Q: The target is the chemoreceptor zinc-binding domain-containing protein from Adhaeribacter.

Target sequence: MSDLKYVFESAKIKHFVFKSKVKSYLYGSNTPLEPILNYRQCSFGQWIYDVGLPRFDHLPEMHQLEKVHRDIHDHAIYLVNLKQADRTETALAGLPKLEQLADSIVELLKQIQDKAEID

Starting minibinder: MSEEERRFVRKARRIFRRLLEELERAETSEEYAAVQRKFAPELERLRREGKGKGLPFEEPVRLLAELFMLGHVKDSYVESIKRFLRVLLERN

A model of the two together, with the target as the first chain:
């Protein structure tokens, strides 16, 4: 029970860290790019493959979460590439889509948690 | 559990309680930002003290320190952060 709560609450925090790292980089901070560029190197990505999929593979929402996580990394990579090409204003204009994908991830985590807690 | 582990757990729990209390009292974006600024260095110091030692709470301390030091905690994260802290404080 408490382990299950920790699993999902920590996953949400891991996702917030990812989003904050992307924003920090776009606003000029010296943030390591590897967790942004490689979806298996970010702590939320590690959670998905090490915990989420093995434990919740039977839930369609868990597979959709994995897909949306790849989508948000693809978008983050696009924003990073724009900034590296000196197109920072265009990169910042892409933040609303990043937020939209992030909201989908949070909603999917809630749906997975609700179904897991019924069991 | 070793004396070092017990000391780290007590220090971590003390910081988690104080952080939770201040987030529960805060009501505005400015107040949330002030809490973030106050606790970021405390969490970072705690993270560094425990780094690489396999101590209890090492992961949640690292996550909170990382999030707070980045400086982009949205108001919408606050309820999730409070829930996370409550889960941590229910543990032992």
């Amino acid at each position: 029970m408490s382990d299950l709560k920790y699993v999902f609450e920590s996953a949400k925090i891991k996702h917030f860290v990812f989003k904050s790292k992307v924003k920090s980089y776009l606003y000029g901070s010296n943030t390591p790019l590897e967790p942004i560029l490689n979806y298996r190197q970010c702590s939320f990505g590690q959670w998905i493959y090490d915990v989420g999929l093995p434990r919740f593979d039977h839930l369609p929402e868990m597979h959709q979460l994995e897909k949306v996580h790849r989508d948000i990394h693809d978008h983050a990579i696009y924003l990073v590439n724009l900034k590296q090409a000196d197109r920072t204003e265009t990169a910042l204009a892409g933040l609303p889509k990043l937020e939209q994908l992030a909201d989908s991830i949070v909603e999917l985590l809630k749906q997975i948690q609700d179904k897991a807690e019924i069991d | 559990m070793s004396e070092e582990e017990r000391r780290f757990v007590r220090k971590a729990r003390r910081i988690f309680r104080r952080l939770l209390e201040e987030l529960e009292r805060a009501e505005t974006s400015e107040e949330y930002a002030a809490v973030q600024r106050k606790f970021a260095p405390e969490l970072e110091r705690l993270r560094r003290e425990g780094k690489g030692k396999g101590l209890p709470f090492e992961e949640p301390v690292r996550l909170l320190a990382e999030l707070f030091m980045l400086g982009h905690v949205k108001d919408s994260y606050v309820e999730s952060i409070k829930r996370f802290l409550r889960v941590l404080l229910e543990r032992n």

A: All structures and binding effects here are computed predictions, not measurements.

Q: What do the binder replacements E66D, L70S and Y77V do?

A: Predicted affinity decreases sharply. In the starting design, our reference, E66 forms a salt bridge with target K21, L70 rests on target S20 and K21, and Y77 covers target F16 and hydrogen-bonds to K19. Shortening all three may remove too much contact, but the variant has no reliable placement to confirm this.

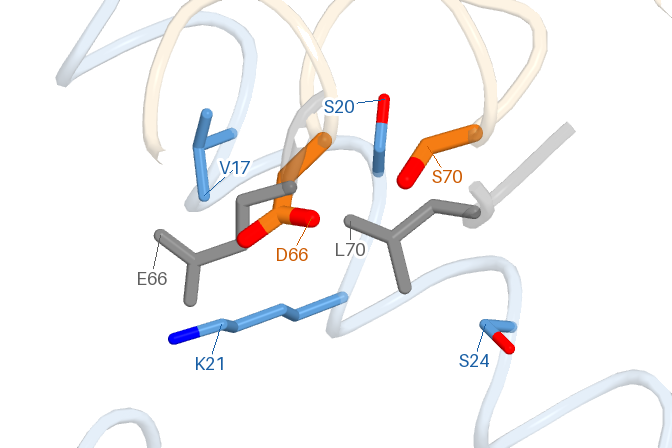
L70S and E66D overlaid on the earlier pose near V17, S20 and K21, with old side chains gray, new ones orange and target residues blue. Throughout, dashed lines are the polar contacts of just the one model drawn; a bond that most other predictions lack is treated as absent in the text.

Q: What about E66Q, S80K and R83M?

A: The variant ranks lower. Q66 and M83 still touch target V17 and E9, but being neutral, they lose the salt bridges to K21 and E9. Binder K80 gives up serine's contact with target F16 and only grazes E9 and I13. Any of these losses could contribute.

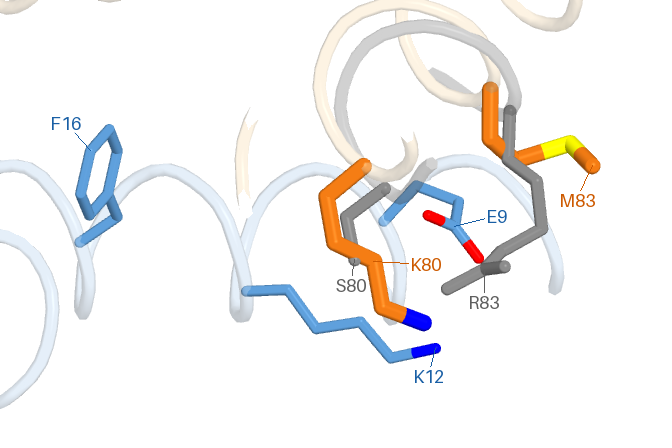
S80K and R83M with target E9, K12 and F16.

Q: And Y77H, in helix 4?

A: Predicted binding is essentially unchanged. Histidine still lies against target F16 and hydrogen-bonds to K19, though it no longer packs along that lysine. The smaller polar ring seems sufficient.

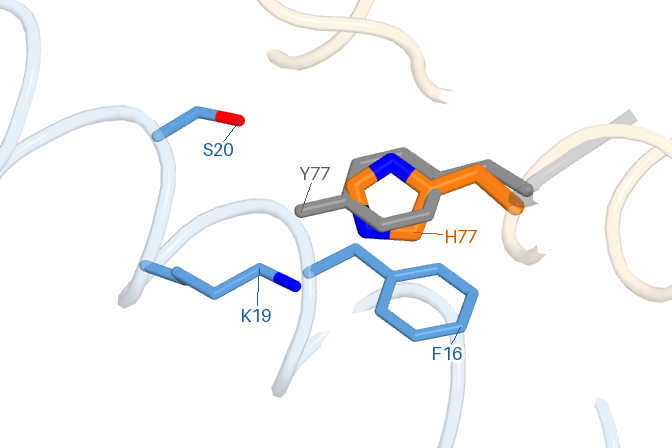
Y77H with target F16, K19 and S20.

Q: How do L63Y, L67V and L70K fare in helix 3?

A: They score far below the reference. These leucines cover target K14, F16 and V17, and S20 and K21, respectively, and the variant cannot be docked with confidence. Reshaping the whole row may spoil the fit, and a lysine near target K21 could add repulsion.

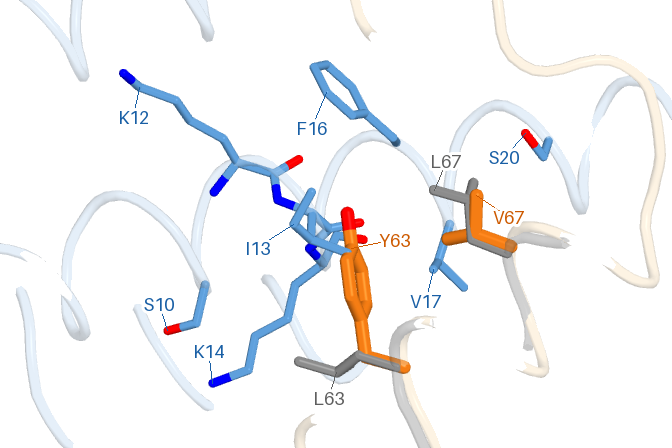
L63Y and L67V overlaid on the earlier pose near target I13, K14, F16 and V17.

Q: What happens with F84Y?

A: It ranks about level. Tyrosine occupies the same patch as phenylalanine, on target Y6, E9, S10 and I13. The added hydroxyl brings no new hydrogen bond, and binder E59 loses its bond to target Y6.

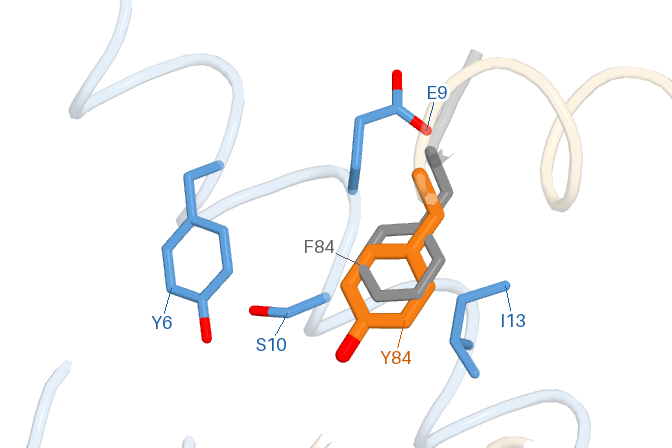
F84Y with target Y6, E9, S10 and I13.

Q: And H72Q, in the loop?

A: Predicted affinity holds steady. Histidine spans target S20, K23, S24 and Y27, while glutamine reaches only S20. The ring's extra contacts apparently add little.

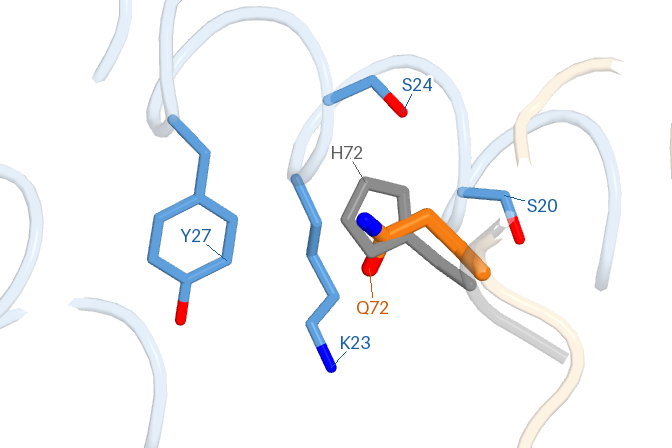
H72Q with target S20, K23, S24 and Y27.

Q: What does R91Q do near the binder's C-terminus?

A: It scores alongside the reference. Arginine leans on target Y6, which glutamine merely brushes, so this contact looks dispensable.

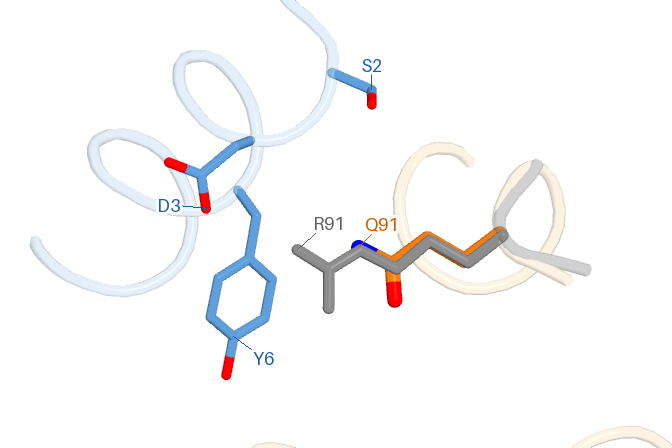
R91Q with target S2, D3 and Y6.

Q: Next, E59R, R83M and F84Y?

A: This is expected to be a much weaker binder. Reversing the charge at binder position 59 removes the salt bridge to target K14 and the hydrogen bond to Y6. M83 touches target K5 and E9 but cannot form a salt bridge. Y84 keeps its contacts and is neutral alone, so suspicion falls on the charge changes.

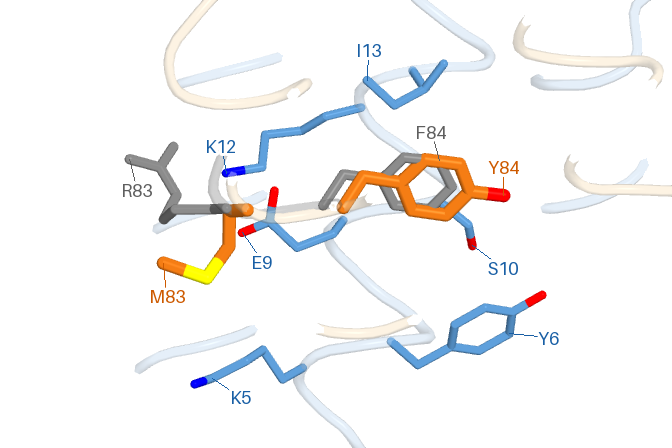
F84Y and R83M with target K5, Y6, E9 and I13.

Q: And E59R with Y77S and S80N?

A: The ranking hardly moves. R59 again finds no stable partner, and S77 loses the hydrogen bond to target K19, though both S77 and N80 touch F16. A new salt bridge from binder E90 to target K5, and a hydrogen bond from binder L70's backbone to target S24, may compensate. Losing E59 is therefore not always costly.

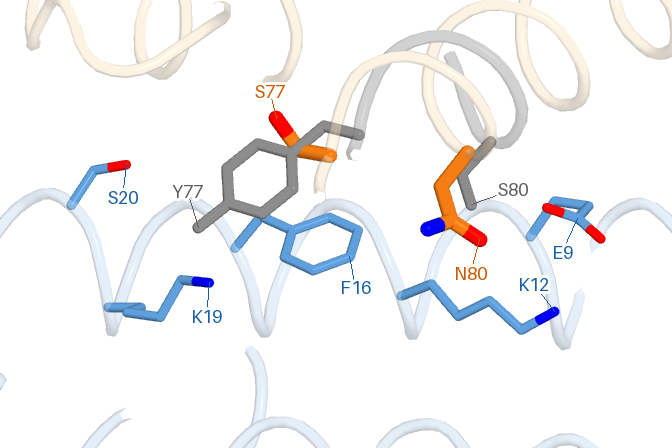
S80N and Y77S with target K12, F16 and K19.

Q: What about V87L?

A: Predicted binding stays much the same. The longer side chain retains target K5 and Y6 and also reaches E9, while binder E59 loses its hydrogen bond to target Y6. Either nonpolar residue seems to fit.

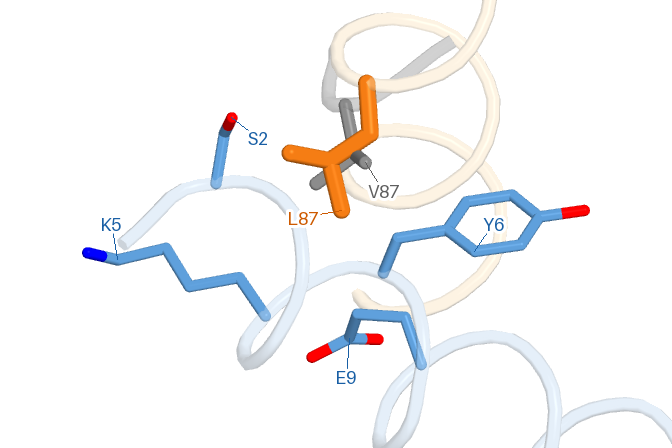
V87L with target K5, Y6 and E9.

Q: How does the round with L67R, F84L and R91M go?

A: Predicted affinity decreases steeply, and no dependable pose emerges. Arginine would put a charge against nonpolar target F16 and V17, while leucine removes the broad ring lying on target Y6 and I13. Both seem likelier causes than losing binder R91, which is replaceable alone.

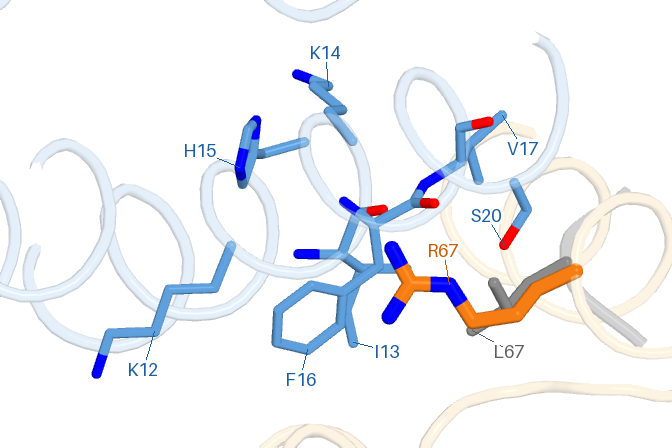
L67R overlaid on the earlier pose near target I13, F16 and V17.

Q: And Y77L?

A: It ranks with the reference. Leucine keeps target F16 but cannot hydrogen-bond to K19. Elsewhere, binder L67 gains target I13, and binder K74 loses both its salt bridge to target E99 and its unfavorable closeness to K19. Position 77 appears tolerant.

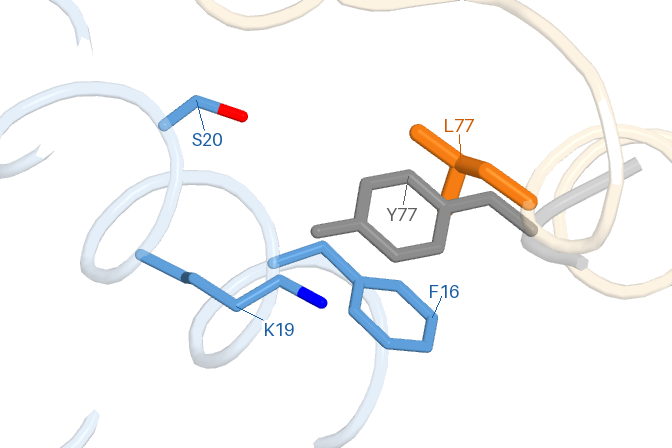
Y77L with target F16, K19 and S20.

Q: What do E59Y, L70R and L88F give?

A: They rank far lower, with the binder's placement uncertain. Tyrosine cannot replace E59's salt bridge to target K14, arginine brings positive charge toward target K21, and phenylalanine adds bulk where L88 meets target Y6. Their effects cannot be separated.

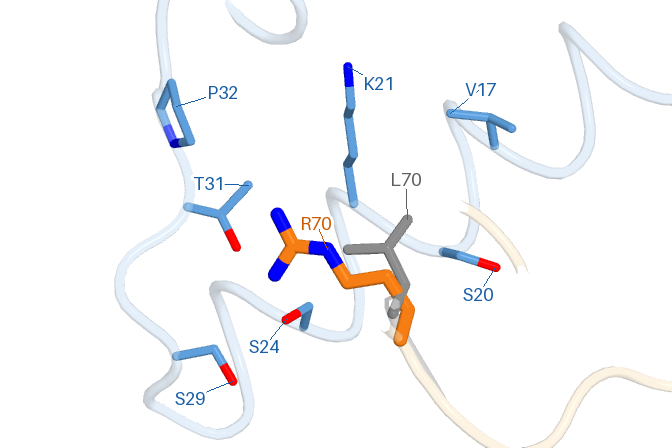
L70R overlaid on the earlier pose near target S20, K21 and S24.

Q: What about E66P, L67A and I81L?

A: Predicted binding is reduced. P66 loses target V17 and K21, and proline may distort helix 3. A67 still touches target V17 but is too short for F16. Binder L81 settles more fully onto target I13 than isoleucine does, evidently without making up the difference.

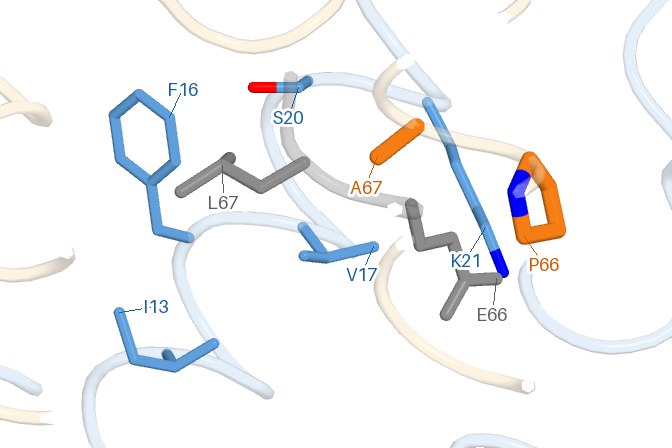
L67A and E66P with target F16, V17 and K21.

Q: And L67Y?

A: Predicted affinity is about the same. The ring keeps target F16 and V17 and adds I13. Its neighbors adjust, with binder L63 gaining target S10 and I13, and binder L70 trading target K21 for F16. The site accommodates more bulk without rewarding it.

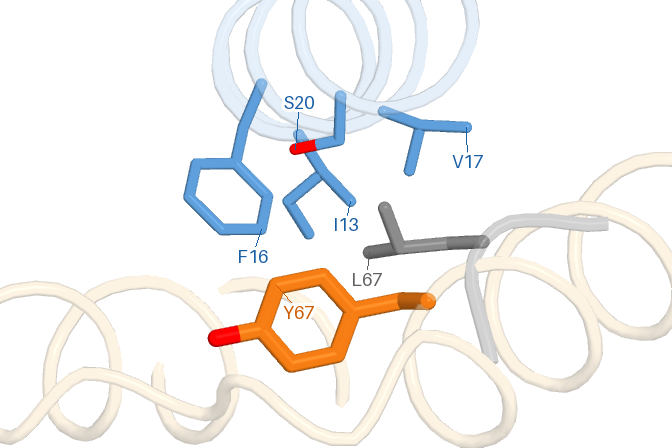
L67Y with target I13, F16, V17 and S20.

Q: How do E66Y, F84Q and L88K compare?

A: They score well below the reference and yield no trustworthy pose. Y66 cannot form the salt bridge to target K21, and polar Q84 and charged K88 replace the nonpolar cover on target Y6. Losing that cover is a plausible cause.

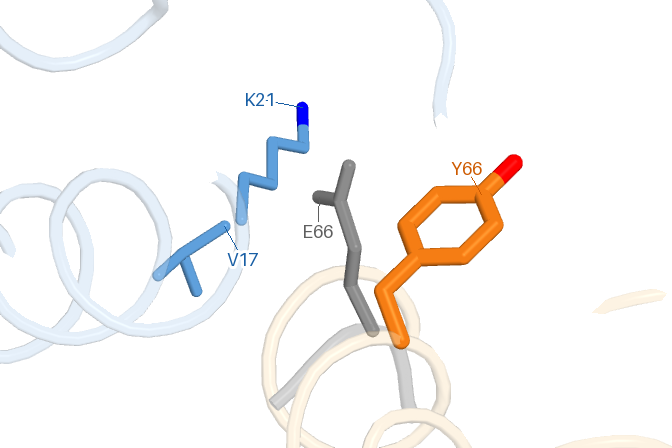
E66Y overlaid on the earlier pose near target V17 and K21.

Q: What does S80V do?

A: Predicted affinity increases. Serine touches only target F16, whereas valine also packs against K12, probably burying more nonpolar surface along the lysine's carbon chain. Binder E90 also gains a salt bridge to target K5, and binder K74 no longer sits close to target K23. This design becomes the reference.

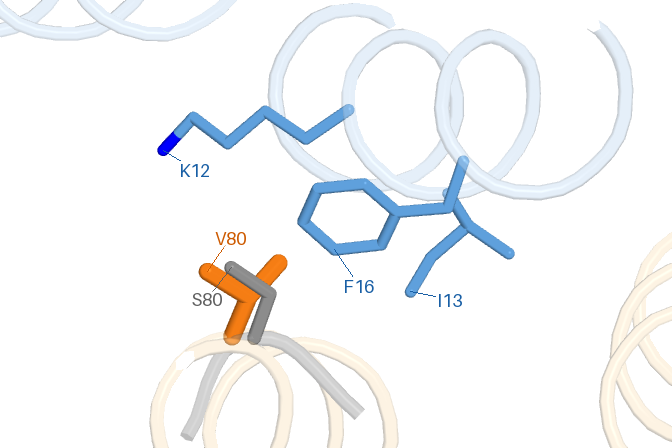
S80V with target K12, I13 and F16.

Q: With V80 in place, what about L70N, Y77E and R91K?

A: The variant is expected to be a stronger binder, and all three carry into the new reference. N70 keeps leucine's packing on target S20 and K21 while adding hydrogen bonds to S20 and the V17 backbone. E77 stays on target F16 and turns the hydrogen bond with K19 into a salt bridge, despite approaching negatively charged E99. K91 just skims target Y6, where arginine in the V80 design touches M1. The new polar pairings may outweigh binder E66's lost salt bridge to target K21, though no replacement is isolated.

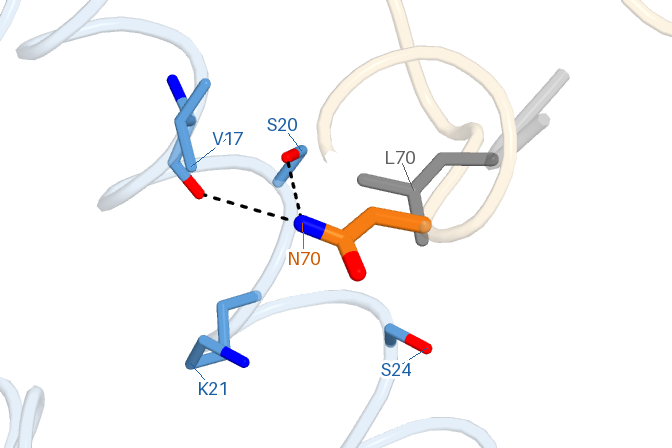
L70N with target V17, S20, K21 and S24.

Q: And R62A, L63K and K91Y on that reference?

A: They rank lower. Binder R62 and K91 make only glancing contacts, which their replacements lose. L63 packs on target I13 and K14, and lysine gives up that fit while bringing like charge toward K14, making it the likeliest cause. Hydrogen bonds from binder E59 to target Y6 and from binder N70 to target V17's backbone also disappear, although binder E66 regains its salt bridge.

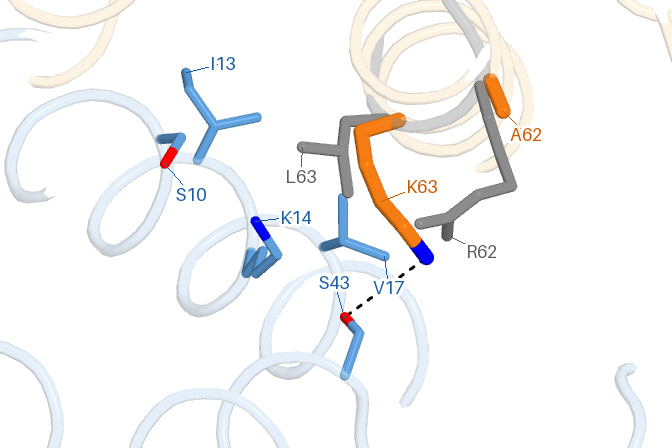
L63K and R62A with target I13, K14, V17 and S43.

Q: Which design is best overall?

A: The one carrying L70N, Y77E, S80V and R91K. It ranks far above the start, with a confidently predicted interface.

Final sequence: MSEEERRFVRKARRIFRRLLEELERAETSEEYAAVQRKFAPELERLRREGKGKGLPFEEPVRLLAELFMNGHVKDSEVEVIKRFLRVLLEKN

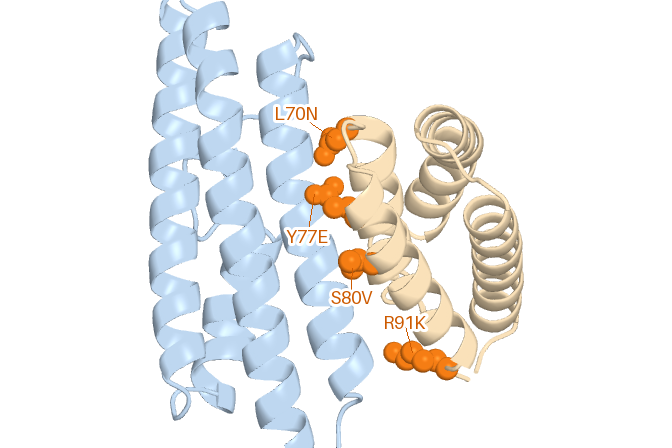
The final complex, with the target pale blue, the binder pale orange and side chains that differ from the start as orange spheres.

Q: What does this target want from a binder?

A: The predictions favor nonpolar cover along target Y6, I13, F16 and V17. On the binder, that means leucine at 63 and 88, leucine or tyrosine at 67, an aromatic ring at 84, and valine or leucine at 87. Valine at 80, bridging target K12 and F16, is the only replacement that improves predicted binding alone.

Around this patch, they favor matched polar partners: binder N70 hydrogen-bonding to target S20 and the V17 backbone, and binder E59, E77 and R83 pairing with target K14, K19 and E9. Binder positions 72, 77 and 91 tolerate substitution, and E59 can be lost in some settings.

The predictions argue against positive charge at binder positions 63, 67, 70 and 88, shrinking 67 or 84, proline in helix 3, and removing R83's salt bridge. These cautions all come from combined replacements, so each individual penalty remains an inference.